# Shaping a minibinder for a DUF3224 protein

Our target is a bacterial DUF3224 domain-containing protein.

Target sequence: MTMHASGTFEVKMAPQPVQDGIGDPGIGRMALDKQFHGDLDATGKGQMLAAGTDVPGSAGYVALERVSGTLHGRRGTFALQHSGTMTRGAPQLSITVVPDSATGELLGLAGKLAITIADGKHSYDFEYTLPDAS

Starting binder sequence: DNKNYSKKEVKEKIAEYKENVKGWKEALEKIKNIEQLKLEAEDLKELIAKAEKLVKELEEKKEQKDIKKVIAQFKNVAHHAHAAIALFKMV

Predicted structure:
């Protein structure tokens, strides 16, 4: 049965150094920290790569973050992977649970997470499934 | 690469780059007082300063090798700035 968890979060991004002589230094690397509030009461910690373009408002990113805390009161961890694009200001995001990444009471978790940003406020809607407890 | 830039093309690049920097300054103004984005604001501020220096260099350079180098450096800065600004709106 599909469940929905909602709430808000704060996010911090910190640039990270790139390695000398390997890779494309034009690809940005950032650490990602989140604090989720609401039905998901958890921290997120991750890594992000971003590619900008010559066109203002057009860019792409990928990220992986590990979430640790409670989801509707069930304790555990899981990983989320992000693929996001912005096309001249229009965002398109895909955030899904990494298969078999969940632990604890969240074992078997699958789902997708949507982000809404309005007036600087970050909100999420996490649509997920868990295996039958019985 | 081997493409030379005409005087007209260089002037067009300078105007374009100045508009880019103006846009990045506007984005910085929107986030500069948000404590949780302090590191992002500092990063964008450094990118803006580097870009302004590169625009000034492009106005002064006359040799094609130097012009090509400055344009390539500005493109790299622009990619980082556009990525940073987009991430304020997605993550």
């Amino acid at each position: 049965m599909t469940m929905h968890a909602s709430g808000t979060f704060e996010v911090k991004m910190a640039p990270q150094p790139v390695q000398d002589g390997i890779g494309d230094p034009g690809i940005g690397r950032m650490a990602l920290d989140k604090q989720f509030h609401g039905d998901l009461d958890a921290t997120g910690k991750g890594q992000m790569l971003a590619a900008g373009t010559d066109v203002p408002g057009s860019a792409g990113y990928v990220a992986l973050e590990r979430v640790s805390g409670t989801l509707h009161g069930r304790r555990g961890t899981f990983a989320l992977q992000h693929s996001g694009t912005m096309t001249r200001g229009a965002p398109q995001l895909s955030i899904t649970v990494v298969p078999d990444s969940a632990t604890g009471e969240l074992l078997g978790l699958a789902g997708k997470l949507a982000i809404t940003i309005a007036d600087g406020k970050h909100s999420y809607d996490f649509e997920y499934t868990l295996p039958d407890a019985s | 690469d081997n493409k030379n830039y005409s005087k007209k093309e260089v002037k067009e690049k300078i105007a374009e780059y100045k508009e880019n920097v103006k846009g990045w300054k506007e984005a910085l103004e929107k986030i500069k007082n948000i404590e949780q984005l302090k590191l992002e604001a500092e990063d964008l501020k450094e990118l803006i300063a580097k870009a302004e220096k590169l625009v000034k260099e492009l106005e002064e350079k006359k040799e094609q090798k130097d012009i090509k180098k400055v344009i390539a450096q500005f493109k790299n800065v622009a990619h980082h700035a556009h990525a940073a600004i987009a991430l304020f709106k997605m993550v």

Every structure and outcome here comes from a computer prediction, and none is measured in an experiment.

## Design 1: L87F

We begin on the binder's third helix with L87F, and the result is a predicted loss. In the starting design, L87 rests against the target's M13, M48, A50 and Y61, a hydrophobic patch on its strands. With phenylalanine, the binder cannot be placed reliably, so we can only infer that a larger, rigid ring fits poorly there. The start remains the parent, meaning the best design so far, on which we make the next swap.

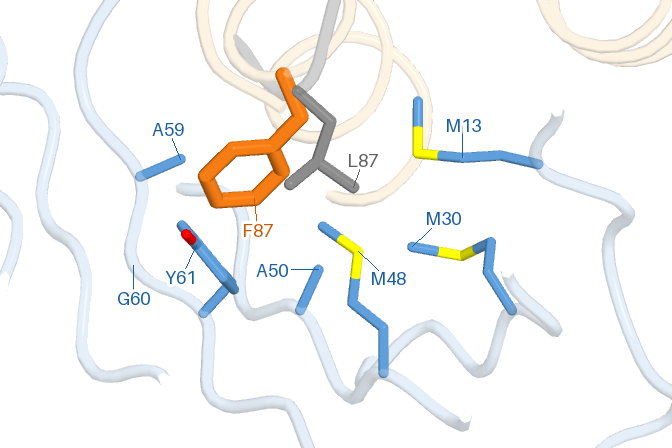
L87F, with the old side chain in gray, the new one in orange, and target residues including M13, M48, A50 and Y61 in blue. The close-ups each come from a single predicted structure, whose polar contacts are dashed; the text counts only contacts that most of the models share.

## Design 2: L87Y

At the same position, L87Y scores below the parent. Again there is no trustworthy pose to compare with leucine's contacts. Tyrosine and phenylalanine differ in polarity but share a bulky ring, which suggests that size or shape is the trouble. We keep L87.

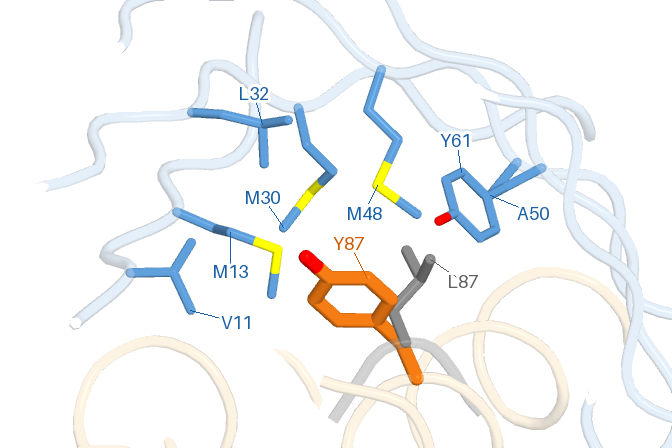
L87Y beside the target's M13, M30, L32, M48 and Y61.

## Design 3: D43Y

Now to helix 2, where D43Y brings a predicted gain. The aspartate touches the target's P15, while tyrosine keeps that contact and also reaches target M30. Elsewhere, the binder's F88 settles against target M13. Proline and methionine offer nonpolar surfaces, which probably suit an aromatic ring better than a short, charged side chain. This design becomes the parent.

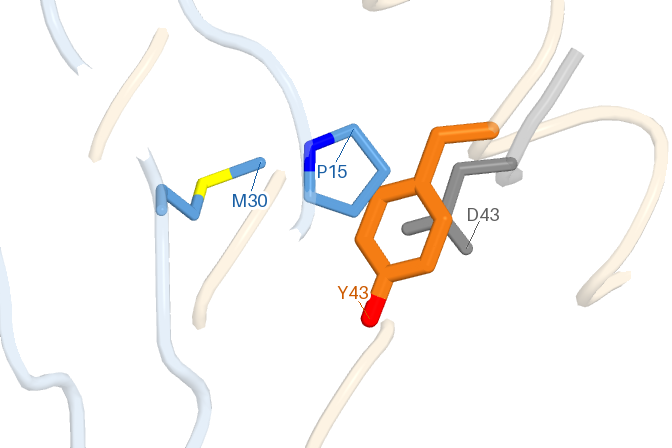
D43Y with the target's P15 and M30.

## Design 4: F88D

On helix 3, F88D scores level with the parent. The phenylalanine lies against target M13, whereas aspartate only grazes the target's M13, I117 and H122. We have traded a large hydrophobic group for a small acid at no apparent cost, so position 88 seems to contribute little here. The parent keeps F88.

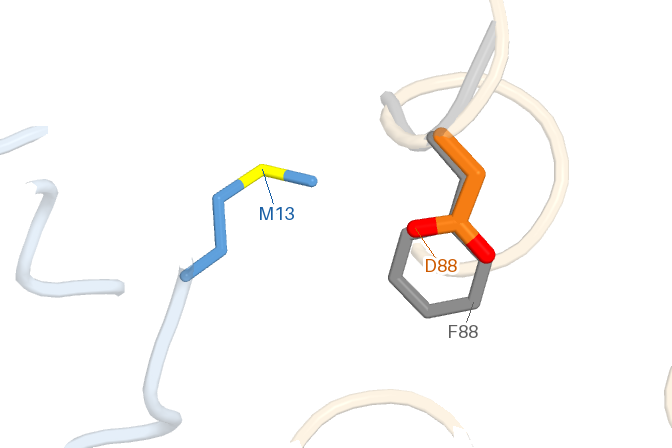
F88D next to the target's M13.

## Design 5: H80Q and H82Y

Next we pair H80Q with H82Y on helix 3, and the predicted effect is strongly negative. In the parent, H80 hydrogen-bonds to the backbone of target P25 and touches G26. H82 bonds to the backbone of target T53 and leans on V55 and P56.

The variant has no dependable pose. Histidine's compact ring can both donate and accept hydrogen bonds, which may suit these target loops, but we cannot divide the loss between the swaps. Neither is kept.

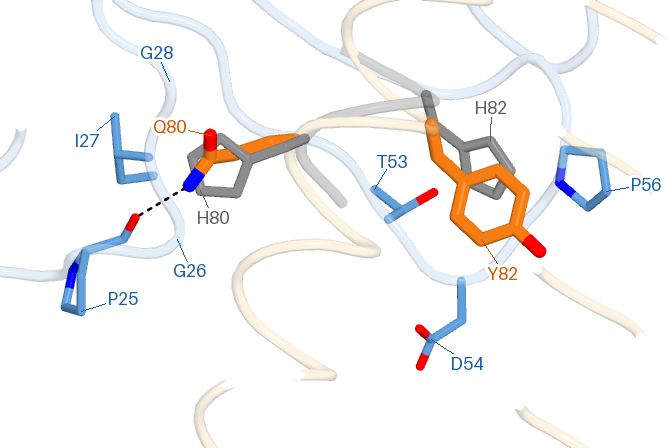
H80Q and H82Y with target residues including P25, G26, T53 and P56.

## Design 6: L39K and V91L

Combining L39K on helix 2 with V91L at the binder's C-terminus has a neutral predicted effect. Position 39 only brushes the target with either side chain. V91 contacts the target's M13, L32, M48 and Y61; leucine gives up L32, holds the rest, and hydrogen-bonds through its backbone to target H122. Those changes may offset one another. The parent stands.

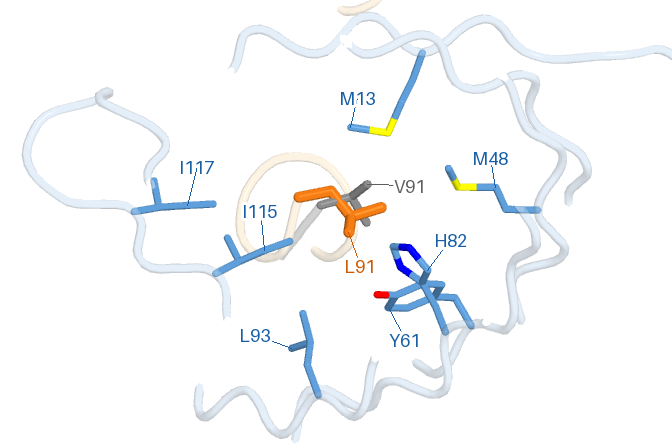
V91L among target residues including M13, M48 and Y61.

## Design 7: E40D and M90E

E40D on helix 2, together with M90E on helix 3, gives a predicted loss. E40 touches the target's K12 and M13 and bonds to the M13 backbone, but the shorter aspartate hardly reaches M13. M90 nestles among the target's Y61, T85, M86, P91 and L93, whereas glutamate merely skims I117.

Other contacts shift as well: the binder's L87 leaves target A50, and its F88 leaves M13. A charge is plausibly unwelcome in the largely nonpolar site around position 90, though either swap could contribute. We drop both.

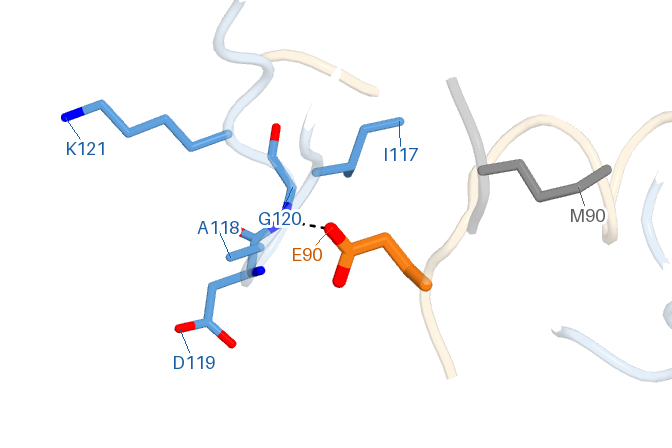
M90E, with the old binder laid onto the new pose, near target residues I117 through K121.

## Design 8: A78R

With A78R on helix 3, the design scores above the parent. Alanine makes only faint contact with target T53. Arginine is long enough to lie against target D54 and form a salt bridge with it, and the binder's N76 picks up a hydrogen bond to the backbone of target G26. Pairing with the acidic loop residue is the likely benefit. We carry R78 forward.

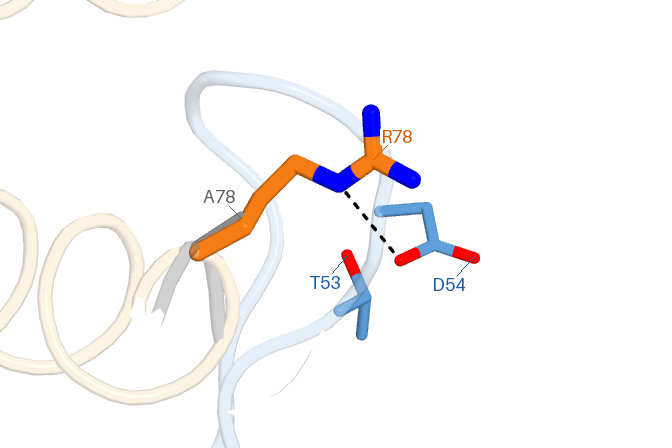
A78R beside the target's T53 and D54.

## Design 9: R78E

Reverse that charge with R78E, and the predicted effect is negative. The salt bridge gives way to an acid sitting close to target D54. The binder's K75 now pairs with D54 instead, but H79 loses its packing there, and the binder's L87 and M90 lose target A50 and L93, respectively. Taken together, alanine, arginine and glutamate suggest that position 78 favors a positive charge. R78 stays.

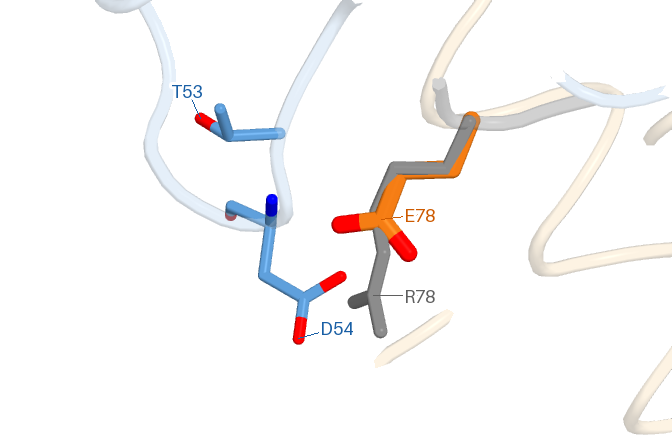
R78E beside the target's T53 and D54.

## Design 10: H82W

One helical turn along, H82W scores below the parent. Histidine bonds to the backbone of target T53 and contacts D54, V55 and P56, while tryptophan retains only P56. The binder also loses N76's bond to target G26 and H79's packing against D54. The larger ring apparently cannot reproduce histidine's fit along this loop, and here a single swap shows that the position matters. We keep H82.

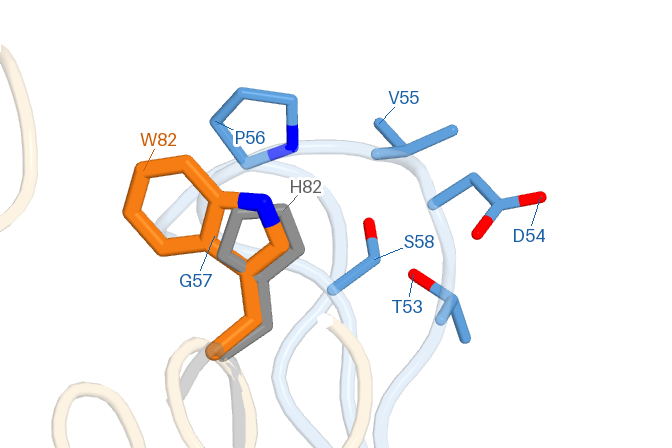
H82W along target residues T53 through S58.

## Design 11: L87V and F88L

The neighboring swaps L87V and F88L, late in helix 3, yield a predicted gain. In the current parent, L87 contacts the target's M48, A50 and Y61; valine contacts M13, M48 and Y61. Position 88 touches target M13 both before and after.

Some packing disappears elsewhere, including that of binder V91 against target M48, so the contacts do not readily explain the gain. Smaller hydrophobic side chains may let the helix sit more comfortably, but we cannot credit either swap alone. Both enter the parent.

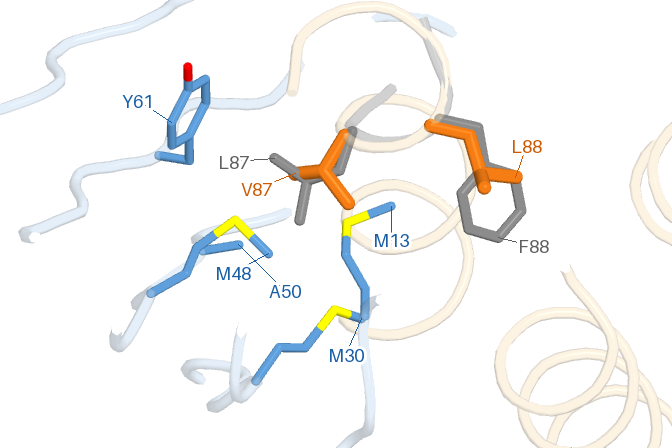
L87V and F88L with the target's M13, M30, M48, A50 and Y61.

## Design 12: H79R and K89Y

Staying on helix 3, H79R with K89Y leaves the prediction essentially unchanged. H79 lies along the target's G52, T53 and D54 and hydrogen-bonds to D54. Arginine keeps G52 and T53 and makes a salt bridge to D54. Meanwhile, K89 rests on target M86, which tyrosine only grazes. An added salt bridge, then, need not improve a design, at least in this pairing. We keep neither swap.

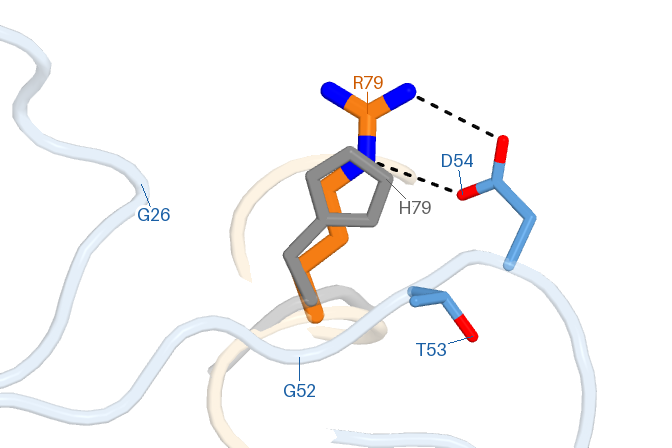
H79R near the target's G26, G52, T53 and D54.

## Design 13: N76T

Earlier in helix 3, N76T scores about even with the parent. Here asparagine has only glancing contact with the target's P25 and G26, and threonine just brushes G26. There seems to be little to lose at this edge of the interface. N76 remains.

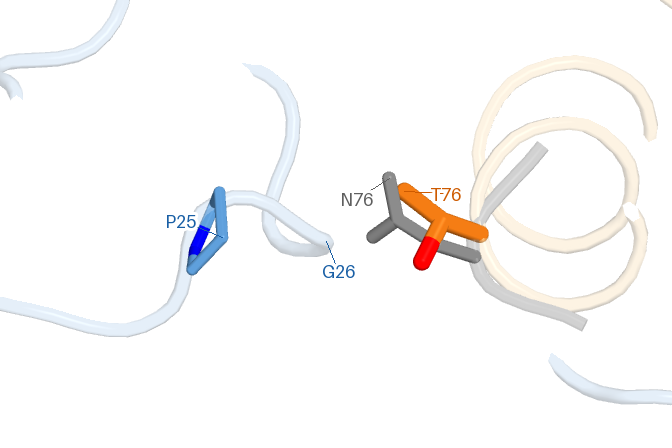
N76T near the target's P25 and G26.

## Design 14: Y43L and H80F

For Y43L on helix 2 plus H80F on helix 3, the predicted effect is negative. Leucine holds on to target P15 but lacks tyrosine's contact with M30. Phenylalanine covers the target's G26 and G28, yet its ring cannot make histidine's hydrogen bond to the P25 backbone. Either missing interaction could account for the loss, and the parent is unchanged.

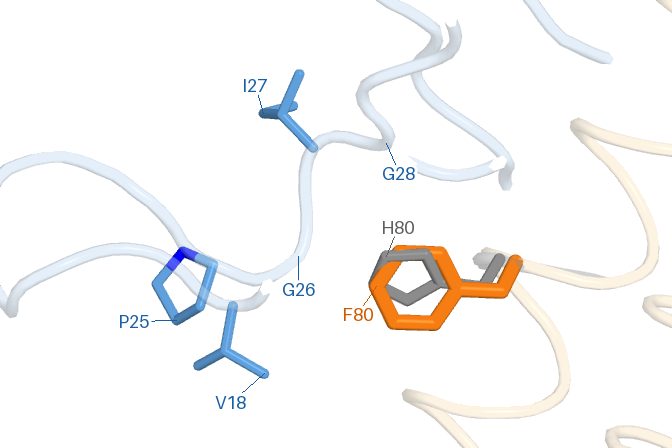
H80F with the target's V18 and P25 through G28.

## Design 15: H82E and A83N

H82E and A83N, adjacent on helix 3, produce a large predicted loss. In the parent, H82 holds the target loop at T53, V55 and P56, and A83 sits against target A50. The variant's placement is too uncertain for us to read new contacts. Glutamate might be repelled by target D54, and asparagine might crowd a spot suited to a methyl group, but both ideas are inferences. We discard the pair.

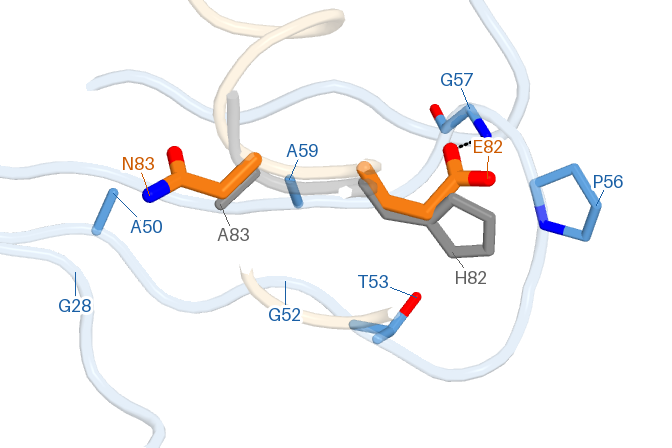
H82E and A83N with target residues including A50, T53 and P56.

## Design 16: A86E and L88F

On the same helix, A86E with L88F scores below the parent. A86 touches target M86. Glutamate keeps that contact, adds the target's G57 and A59, and bonds to the G57 backbone. Position 88 stays against target M13.

Look toward the binder's C-terminus, though: M90 loses target P91, and V91 trades target L32 for M48. The new contacts may come at the expense of that packing, although restoring F88 could also matter. Neither swap goes forward.

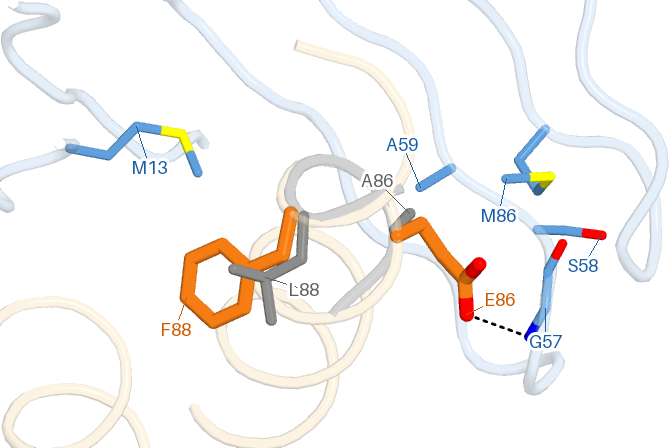
A86E and L88F with the target's M13, G57, S58, A59 and M86.

## Design 17: L39M

Back on helix 2, L39M brings neither a predicted gain nor a loss. Leucine only skims the target's M13 and A14, while methionine makes fuller contact with K12 and A14. That closer fit brings no evident benefit, which suggests a peripheral position. The parent retains L39.

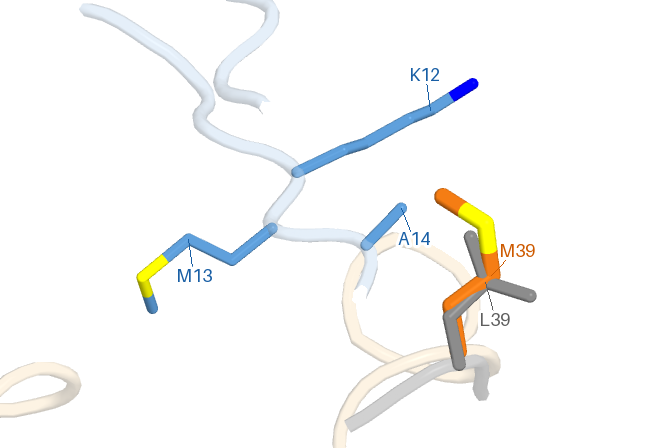
L39M beside the target's K12, M13 and A14.

## Design 18: L37Y and E40M

We combine L37Y, in the loop before helix 2, with E40M on that helix, and the predicted effect is positive. L37 has no consistent target contact, whereas tyrosine lies against target H122 and hydrogen-bonds to it. Methionine gives up E40's bond to the target M13 backbone but spreads across M13, P15 and M30.

Around them, binder Q36 bonds to the backbones of target V11 and G120, and the V91 backbone bonds to target H122, while Y43 lets go of M30. Both the anchored loop and the broader nonpolar contact may help; we cannot separate them. We keep both swaps.

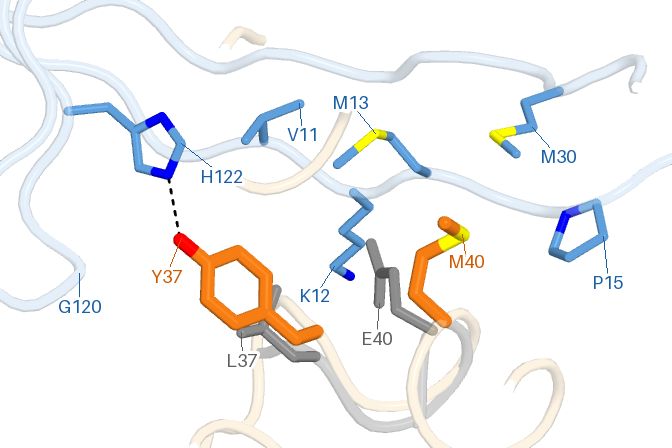
L37Y and E40M with target residues including M13, P15, M30 and H122.

## What this target wants from a binder

Design 18 is the best of the series. It carries L37Y, E40M, D43Y, A78R, L87V and F88L, scores far above the start, and has a confidently predicted interface.

Final binder sequence: DNKNYSKKEVKEKIAEYKENVKGWKEALEKIKNIEQYKLMAEYLKELIAKAEKLVKELEEKKEQKDIKKVIAQFKNVRHHAHAAIAVLKMV

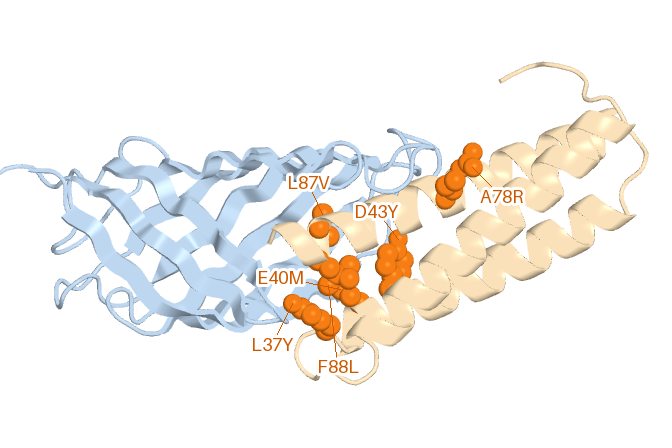
The final complex, with the target in pale blue, the binder in pale orange, and side chains that differ from the start as orange spheres.

Over the target's strands, the predictions favor nonpolar side chains of moderate size. The binder's V87, M90 and V91 gather around target Y61, with the small A83 and A86 alongside. From helix 2, M40 and an aromatic Y43 cover the surface around target P15.

At the target's loops, they favor well-placed polar groups: a positive R78 and a hydrogen-bonding H79 for target D54, and histidines at 80 and 82 for the backbones of target P25 and T53. Y37 adds a bond to target H122, though its benefit is seen only together with M40.

Binder positions 39, 76 and 88 appear more tolerant. The predictions argue against aromatic rings at 87, an acid at 78 and tryptophan at 82. On the weaker evidence of paired swaps, they also discourage replacing H80, putting asparagine at 83, or placing an acid at 82, 86 or 90.